Replacements in a nanobody designed against a YolD-like protein

Target, a YolD-like protein from Cytophagales: MKTVEKIEKEQIKQLKFCRKEVLADKDARKKRDFDLMRAQALGNLLKNKVSITFETADEKVYQVQTTIWAVGSEFVCLKSDISIPINSIIEIE

Starting nanobody, numbered sequentially along the chain like the target: QVQLQESGGGLVQPGGSLRLSCAASGRTGRIFADGWFRQAPGKGREFVASIIGYNYNTDYTDSVKGRFTISRDNAKNTMYLQMNNLKPEDTATYYCARGTINGDVRNPEDYDHWGQGTQVTVSS

Structure prediction before any mutation:
């Protein structure tokens, strides 16, 4: 059974990120970028939640369900002061 | 629902090489650990090597470092173990397995899916 630890978005502030690129495959990085843009557009208009799976500095993997407020060049903003480095994101669903 | 199938085992002389393959079928993402374990008769399963699906980070048991190389081709959903400079103590049934990324990659209990095994025999 494959289970990824689920957390609440406010717990993300307590996590540390190392800012390294976690995806080895370039096609996976391109898919991540596409999925982020799509999720931002749908979240802003329809307030749909997405599932974001990401790696922290201690190499643990977490999943959060949330809307995406904005996608910048290096970070995804979930709420006013909560963000995840794009390089730390494994998958958006 | 992942199914794993090993291949590539056989009989080799000491110092020889083999390459094992583990083909996965069914729905798979990149959020998993794949591993090779081996079991000699009368012994428990021993961790050999592991690889993480999304970043390709690897781990090896000390006795195979420098001789074995684990790798992965995500397009083919297949994991490989290149075994060089084989020794008689490498004789075992080799199993591939897939499990969670937050578990202990060296612990067979953290792996949920197992192949049927392929025999590797190193003898003169």
């Amino acid at each position: 059974m494959k289970t990824v630890e689920k957390i609440e978005k406010e717990q993300i502030k307590q996590l540390k990120f190392c800012r390294k690129e976690v995806l080895a495959d370039k096609d996976a990085r391109k898919k991540r970028d596409f999925d982020l843009m799509r999720a931002q557009a749908l979240g802003n208009l329809l307030k749909n939640k997405v599932s974001i799976t990401f790696e922290t500095a201690d190499e643990k993997v977490y999943q959060v369900q949330t809307t995406i407020w904005a996608v910048g060049s290096e970070f995804v903003c979930l709420k006013s002061d909560i963000s995840i480095p794009i390089n730390s994101i494994i998958e958006i669903e | 629902q992942v199914q794993l199938q090993e291949s590539g085992g056989g009989l080799v002389q000491p110092g020889g090489s083999l390459r094992l393959s583990c083909a996965a079928s069914g729905r798979t993402g990149r959020i998993f650990a794949d591993g090779w374990f081996r079991q000699a008769p009368g012994k428990g399963r021993e961790f050999v090597a592991s690889i993480i699906g999304y970043n390709y980070n690897t781990d090896y048991t000390d006795s195979v470092k420098g001789r074995f190389t684990i790798s992965r081709d995500n397009a083919k959903n297949t994991m490989y173990l290149q075994m060089n400079n084989l020794k008689p103590e490498d004789t075992a049934t080799y199993y591939c397995a897939r499990g969670t990324i937050n578990g202990d990659v060296r612990n067979p209990e953290d792996y949920d899916h197992w192949g049927q095994g392929t025999q590797v025999t190193v003898s003169s």

All structures and binding outcomes here were predicted by computer, not measured.

The first mutant, Asp112→Glu in CDR3, left the modelled interface about as good as that of the starting design, which remained the template. Aspartate had touched target Met1 and hydrogen-bonded to the backbone of target Met1 and Lys2. The longer glutamate kept only the Met1 packing, suggesting that those bonds mattered little.

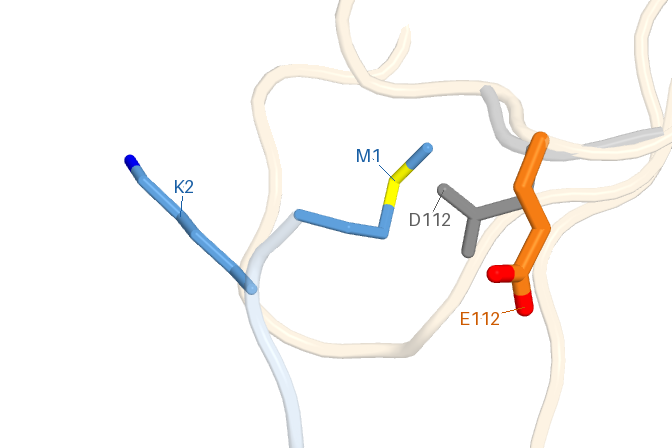
Asp112→Glu beside target Met1 and Lys2, with the old side chain gray, the new one orange and target residues blue. In every panel, a dashed line is a polar contact in that particular model; some don't hold up in repeat predictions, and the text doesn't count them.

Phe32→Trp in CDR1 was expected to give a weaker binder. Neither ring had a steady target contact, but binder Ile31 lost its packing on target Ile90, and binder Tyr56 and Asn74 lost hydrogen bonds to target Asp25. The larger ring may have disturbed the surrounding loops.

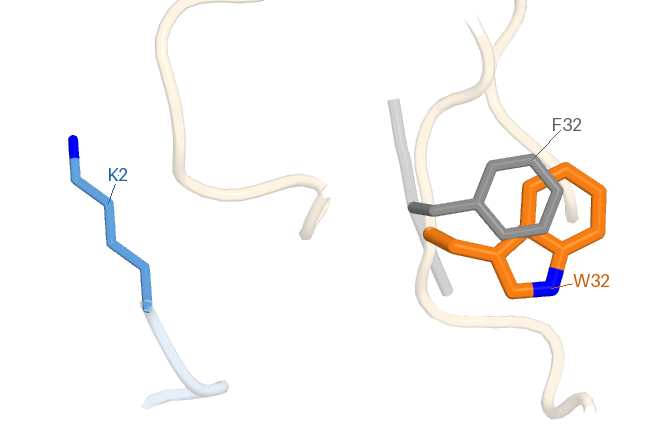
Phe32→Trp, drawn with target Lys2.

Tyr56→His + Thr100→Lys + Asp112→Gly made no appreciable difference to the modelled interface and was not kept. In CDR2, histidine preserved the packing on target Ala24 but not the hydrogen bond to target Asp25. In CDR3, glycine gave up the aspartate's contacts while lysine gained one with target Met1, so losses and gains may have cancelled.

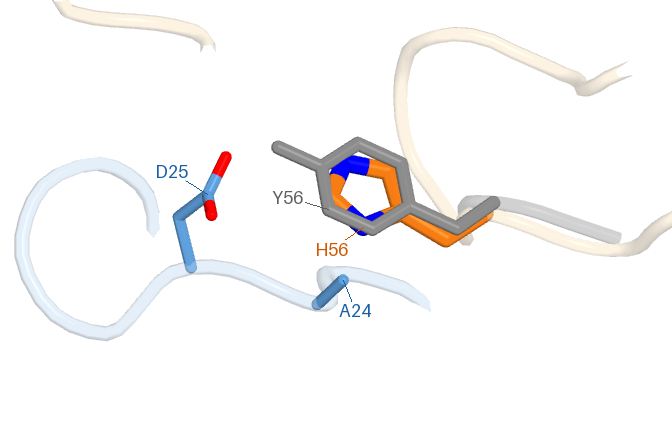
Tyr56→His beside target Ala24 and Asp25.

With Thr100→His, the modelled interface improved. Threonine had only grazed target Thr3, whereas the histidine ring rested against target Lys2. That added packing apparently outweighed the loss of binder Asp112's hydrogen bond to the target Met1 backbone. This mutant became the template.

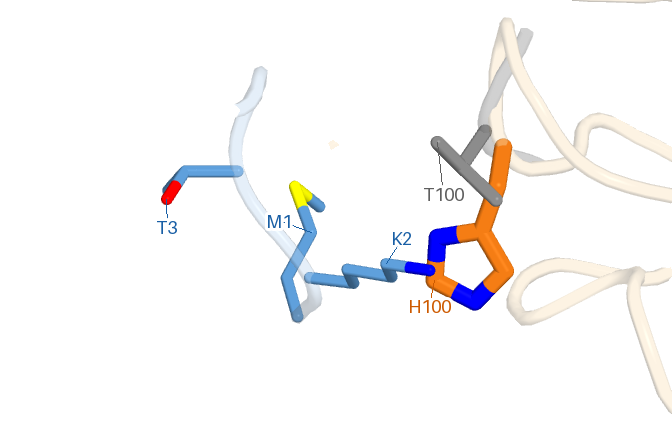
Thr100→His near target Met1, Lys2 and Thr3.

The mutant Tyr56→Phe was expected to be a weaker binder. Phenylalanine still lay against target Ala24 but, lacking the hydroxyl, could not hydrogen-bond to target Asp25 and no longer packed there. Binder Asn74 also lost its bond to that aspartate, suggesting that the hydroxyl helped organize this polar patch.

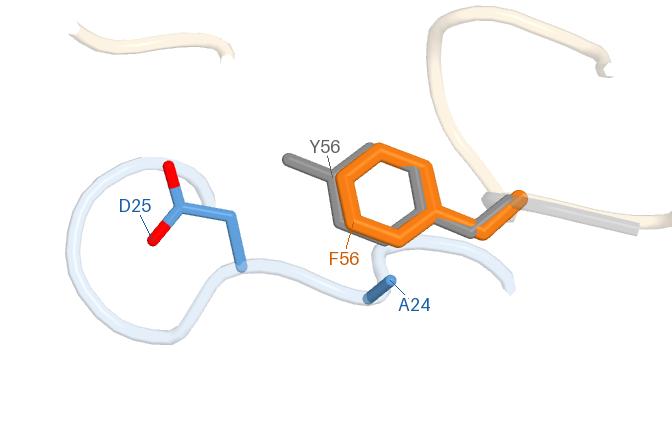
Tyr56→Phe beside target Ala24 and Asp25.

The modelled interface deteriorated sharply with Ile31→Thr + His100→Thr + Ile101→Asn, and no reliable pose emerged. In the template, binder Ile31 sat on target Thr53, Ile90 and Glu91, and binder Ile101 on target Val61. Making both polar probably cost hydrophobic packing, although the histidine was removed too and the effects could not be separated.

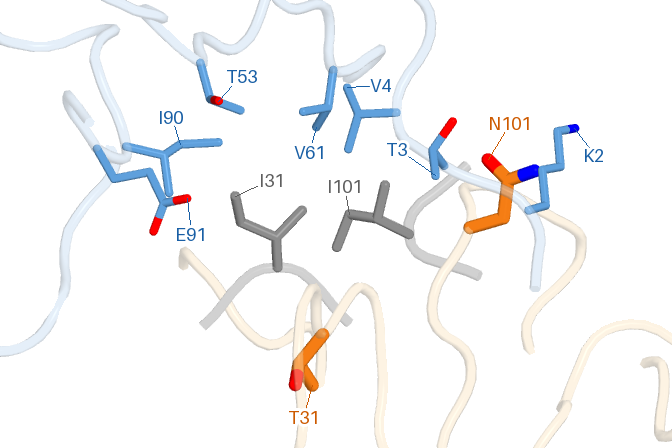
Ile31→Thr and Ile101→Asn laid onto the template's pose, with target residues including Thr53, Val61 and Ile90.

Arg30→Lys + Asn55→Leu + Tyr56→Trp was expected to be a much weaker binder, and its placement was uncertain. Binder Arg30 in CDR1 had formed a salt bridge with target Asp25, also the partner of binder Tyr56, while binder Asn55 hardly met the target. Lysine kept the charge, but changing both of the aspartate's partners may have spoiled the geometry.

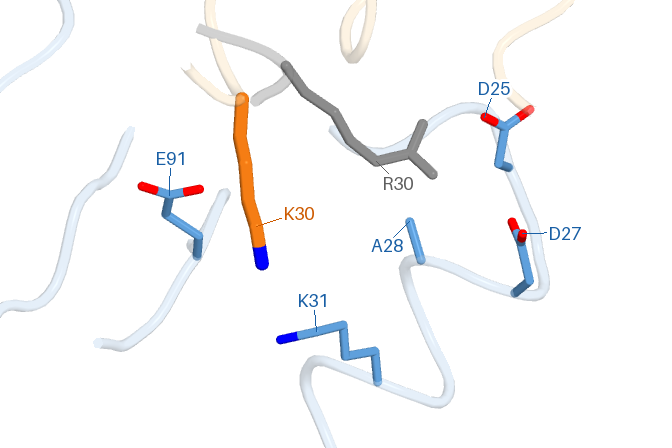
Arg30→Lys laid onto the template's pose, near target Asp25, Ala28 and Lys31.

After His100→Leu, the modelled interface deteriorated. Leucine only brushed target Lys2 and Thr3, where histidine had packed on the lysine. Given the earlier threonine's similarly faint contact, the flat, polar ring seemed a better fit than either branched side chain.

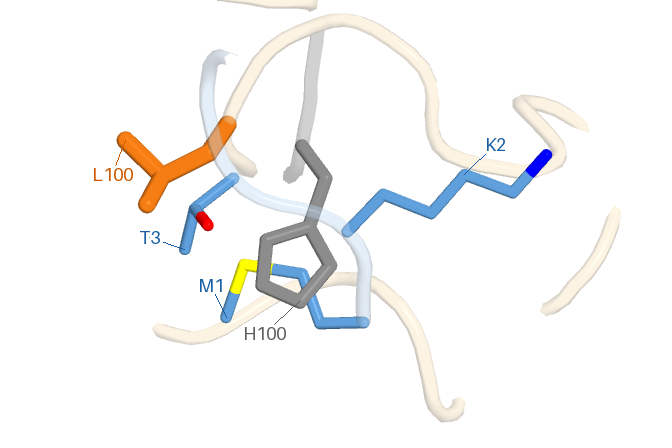
His100→Leu near target Met1, Lys2 and Thr3.

Tyr54→Thr + Tyr56→Phe + Asn57→Met, all in CDR2, gave what was expected to be a far weaker binder, with no dependable pose. Binder Tyr54 had packed against target Val22, Glu55, Val61 and Ile90 and hydrogen-bonded to that glutamate. Threonine was probably too short to do likewise, though the phenylalanine had already been unfavorable alone. Binder Asn57 had merely skimmed target Glu59.

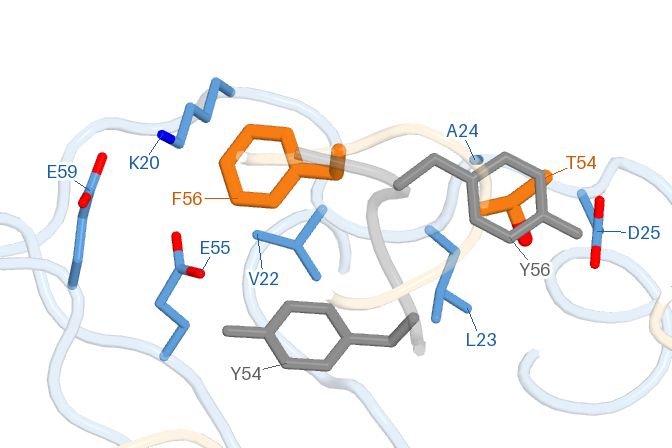
Tyr54→Thr and Tyr56→Phe laid onto the template's pose, near target Val22, Ala24, Asp25 and Glu55.

For Ile31→Thr + Gly99→Gln + His100→Thr, the modelled interface deteriorated greatly, and the nanobody could not be placed with confidence. The mutant shrank the side chain covering target Ile90 and removed the ring on target Lys2. Binder Gly99 had no steady contact, but glutamine might have restricted the CDR3 backbone.

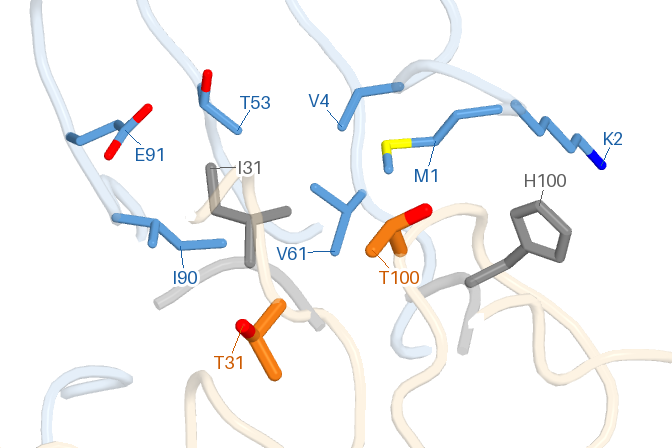
Ile31→Thr and His100→Thr laid onto the template's pose, near target Lys2, Thr53 and Ile90.

Ile31→Trp alone was expected to make a much weaker binder. No trustworthy pose remained. Tryptophan offered plenty of hydrophobic surface, so the likely problem was fitting its broad, rigid rings where isoleucine had nestled against target Thr53, Ile90 and Glu91.

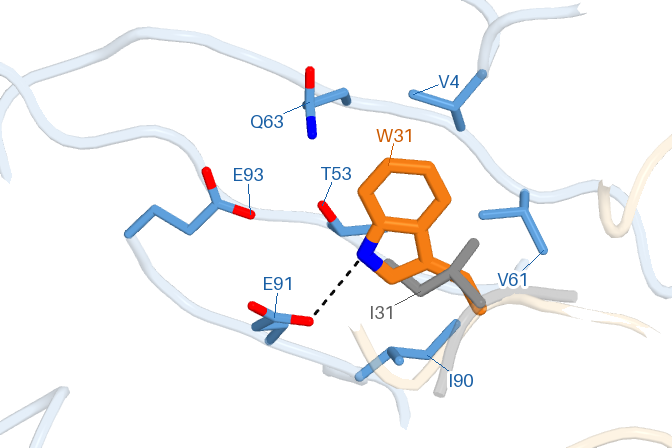
Ile31→Trp among target residues including Thr53, Ile90 and Glu91.

Ile101→Thr caused the modelled interface to deteriorate markedly. The smaller, more polar threonine scarcely reached target Val61. New contacts from binder His100 to target Thr3 and binder Asp110 to target Lys2 did not compensate, pointing to the value of covering that valine with a nonpolar side chain.

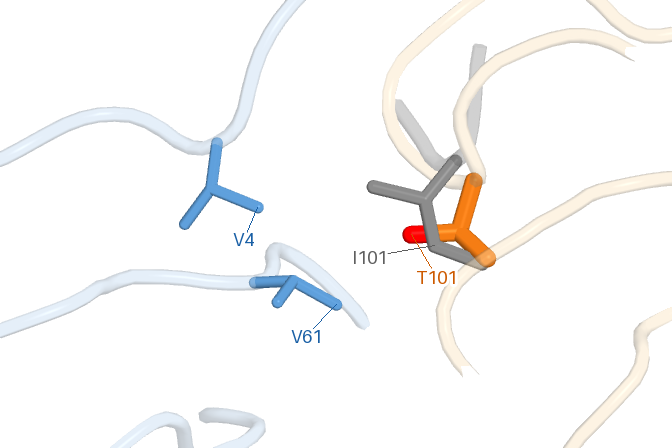
Ile101→Thr near target Val4 and Val61.

The mutant Tyr54→Met + Asn55→Val + Asp112→Glu was expected to be a far weaker binder and lacked a credible pose. Methionine had neither the ring that packed among target Val22, Val61 and Ile90 nor the hydroxyl for target Glu55. Since the glutamate replacement had been neutral earlier, suspicion fell on the two CDR2 replacements.

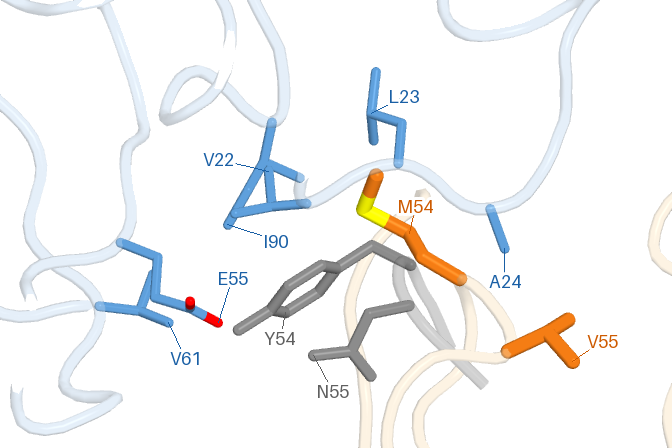
Tyr54→Met and Asn55→Val laid onto the template's pose, near target Val22, Glu55, Val61 and Ile90.

With Tyr56→His on its own, the modelled interface deteriorated. Like phenylalanine, histidine stayed on target Ala24 but lost both the packing and the hydrogen bond at target Asp25, presumably for want of reach. In the earlier neutral triple mutant, the accompanying replacements may have masked this cost.

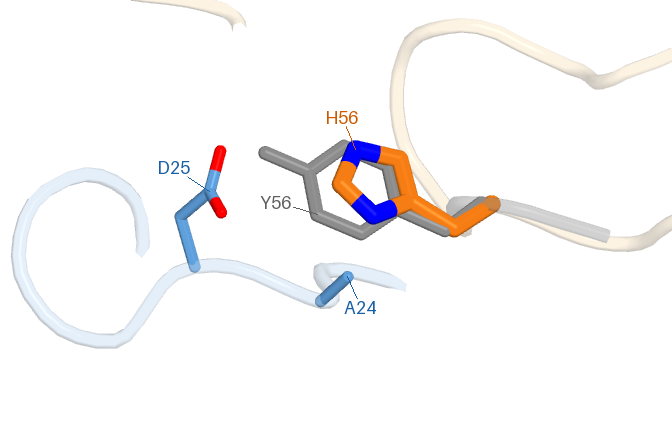
Tyr56→His beside target Ala24 and Asp25.

Tyr56→His + His100→Pro + Asp112→Gly was expected to yield a much weaker binder. The hydrogen bond from binder position 56 to target Asp25 disappeared again, and neither proline nor glycine held a steady contact. Binder Asn74 gained packing on that aspartate as binder Arg30 lost it. Proline probably added to the damage by abandoning target Lys2 and constraining CDR3.

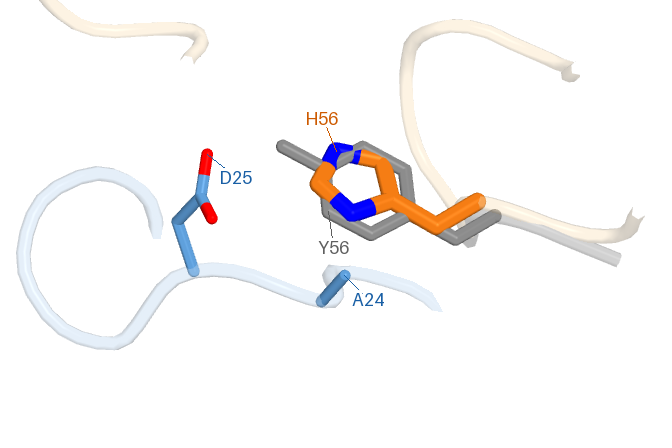
Tyr56→His, drawn with target Ala24 and Asp25.

Under Tyr54→Gly + Tyr56→Pro + Ile101→Leu, the modelled interface deteriorated severely, leaving no convincing pose. Both CDR2 rings were gone, along with the hydroxyls that had served target Glu55 and Asp25. This seemed sufficient explanation, so little could be learned about leucine's fit against target Val61.

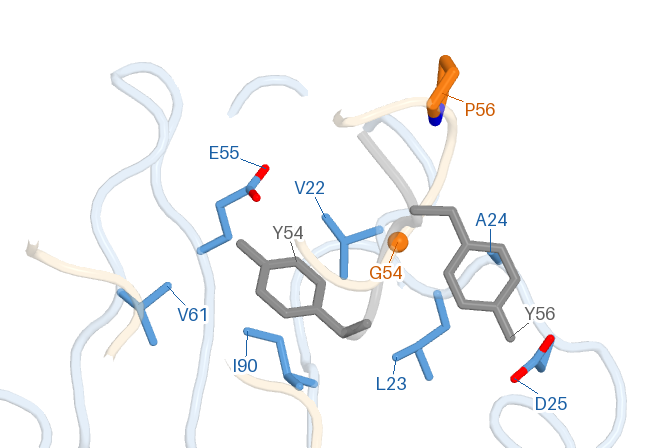
Tyr54→Gly and Tyr56→Pro laid onto the template's pose, near target Val22, Ala24, Asp25, Glu55 and Ile90.

Asn102→Val + Asp104→Glu + Asp112→Tyr, all in CDR3, was expected to be a stronger binder and became the template. The pose shifted. Asparagine had hydrogen-bonded to the target Val61 backbone; valine instead packed on target Thr3 and Val61 and formed a backbone-to-backbone hydrogen bond with target Lys2. Glutamate reached that lysine where aspartate had made no steady contact, while tyrosine stayed clear of the target.

In CDR1, binder Arg30 traded its salt bridge with target Asp25 for hydrogen bonds to target Ile90 and Glu91, and binder Ile31 exchanged target Glu91 for Val4. A closer grip on the target's N-terminus plausibly explained the gain, but no single replacement could be credited.

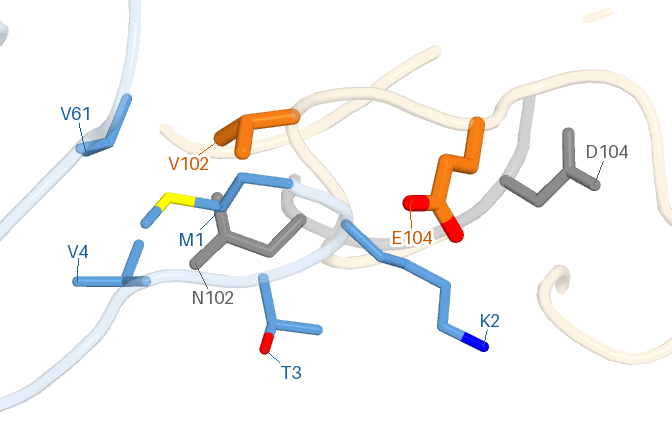
Asn102→Val and Asp104→Glu near target Lys2, Thr3 and Val61, with the old binder laid onto the new pose.

Following Ile101→Trp + Val102→Pro + Glu104→His, the modelled interface deteriorated substantially. Binder Ile101 had come to rest on target Lys2, but tryptophan only glanced against target Val4 and Val61. Proline packed widely yet, having no backbone NH, lost the hydrogen bond to the lysine, and histidine made no steady contact. Together they seemed to loosen the hold on the N-terminus.

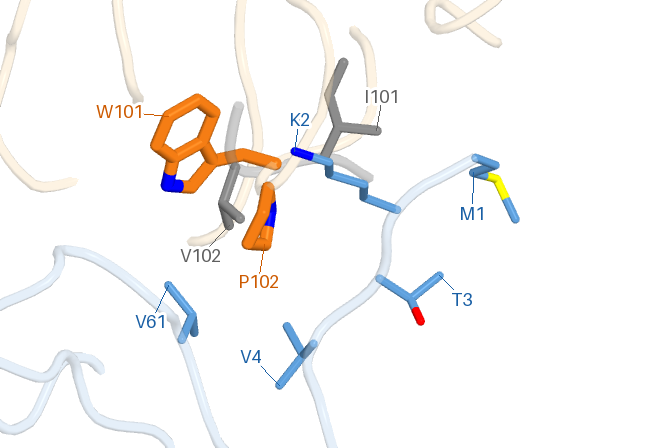
Val102→Pro and Ile101→Trp near target Met1 to Val4 and Val61.

The best design carried Thr100→His + Asn102→Val + Asp104→Glu + Asp112→Tyr. It was expected to be a much stronger binder than the starting nanobody, although its interface was predicted with only moderate confidence.

Final sequence: QVQLQESGGGLVQPGGSLRLSCAASGRTGRIFADGWFRQAPGKGREFVASIIGYNYNTDYTDSVKGRFTISRDNAKNTMYLQMNNLKPEDTATYYCARGHIVGEVRNPEDYYHWGQGTQVTVSS

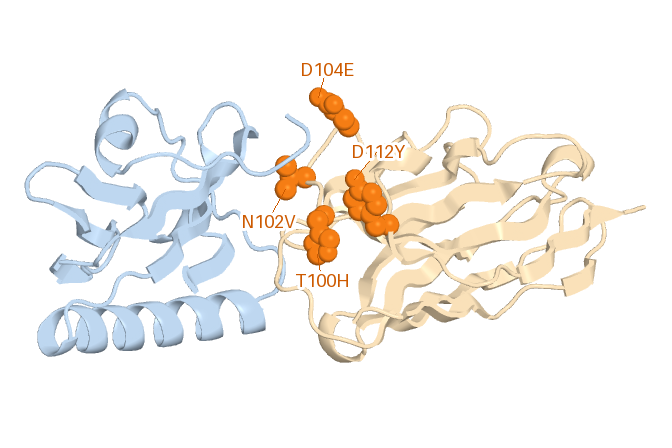
The final complex, with the target pale blue, the binder pale orange and side chains that differ from the start as orange spheres.

Overall, the predictions favored a compact hydrophobic side chain at binder position 31, where isoleucine covered target Val4, Thr53 and Ile90. They favored tyrosine at binder position 54, packing on target Val22, Leu23 and Ile90, hydrogen-bonding to target Glu55 and pairing its backbone with target Ala24. Tyrosine was also preferred at binder position 56, on target Ala24, although its bond to target Asp25 was not evident in the final pose. Binder Arg30 ended up bonded to target Ile90 and Glu91, but near the like charge of target Lys31.

In CDR3, the predictions favored histidine at 100 and isoleucine at 101 in the earlier pose, then valine at 102 within a combination that embraced target Lys2. The backbones of binder Val102 and Gly103 bonded to that lysine, binder Ile101 and Glu104 packed on it, and binder Asp110 supplied a salt bridge. The models argued against tryptophan at binder positions 31 and 32, threonine at 101 and, on the evidence of combined replacements only, removing the ring at 54 or putting proline into these loops.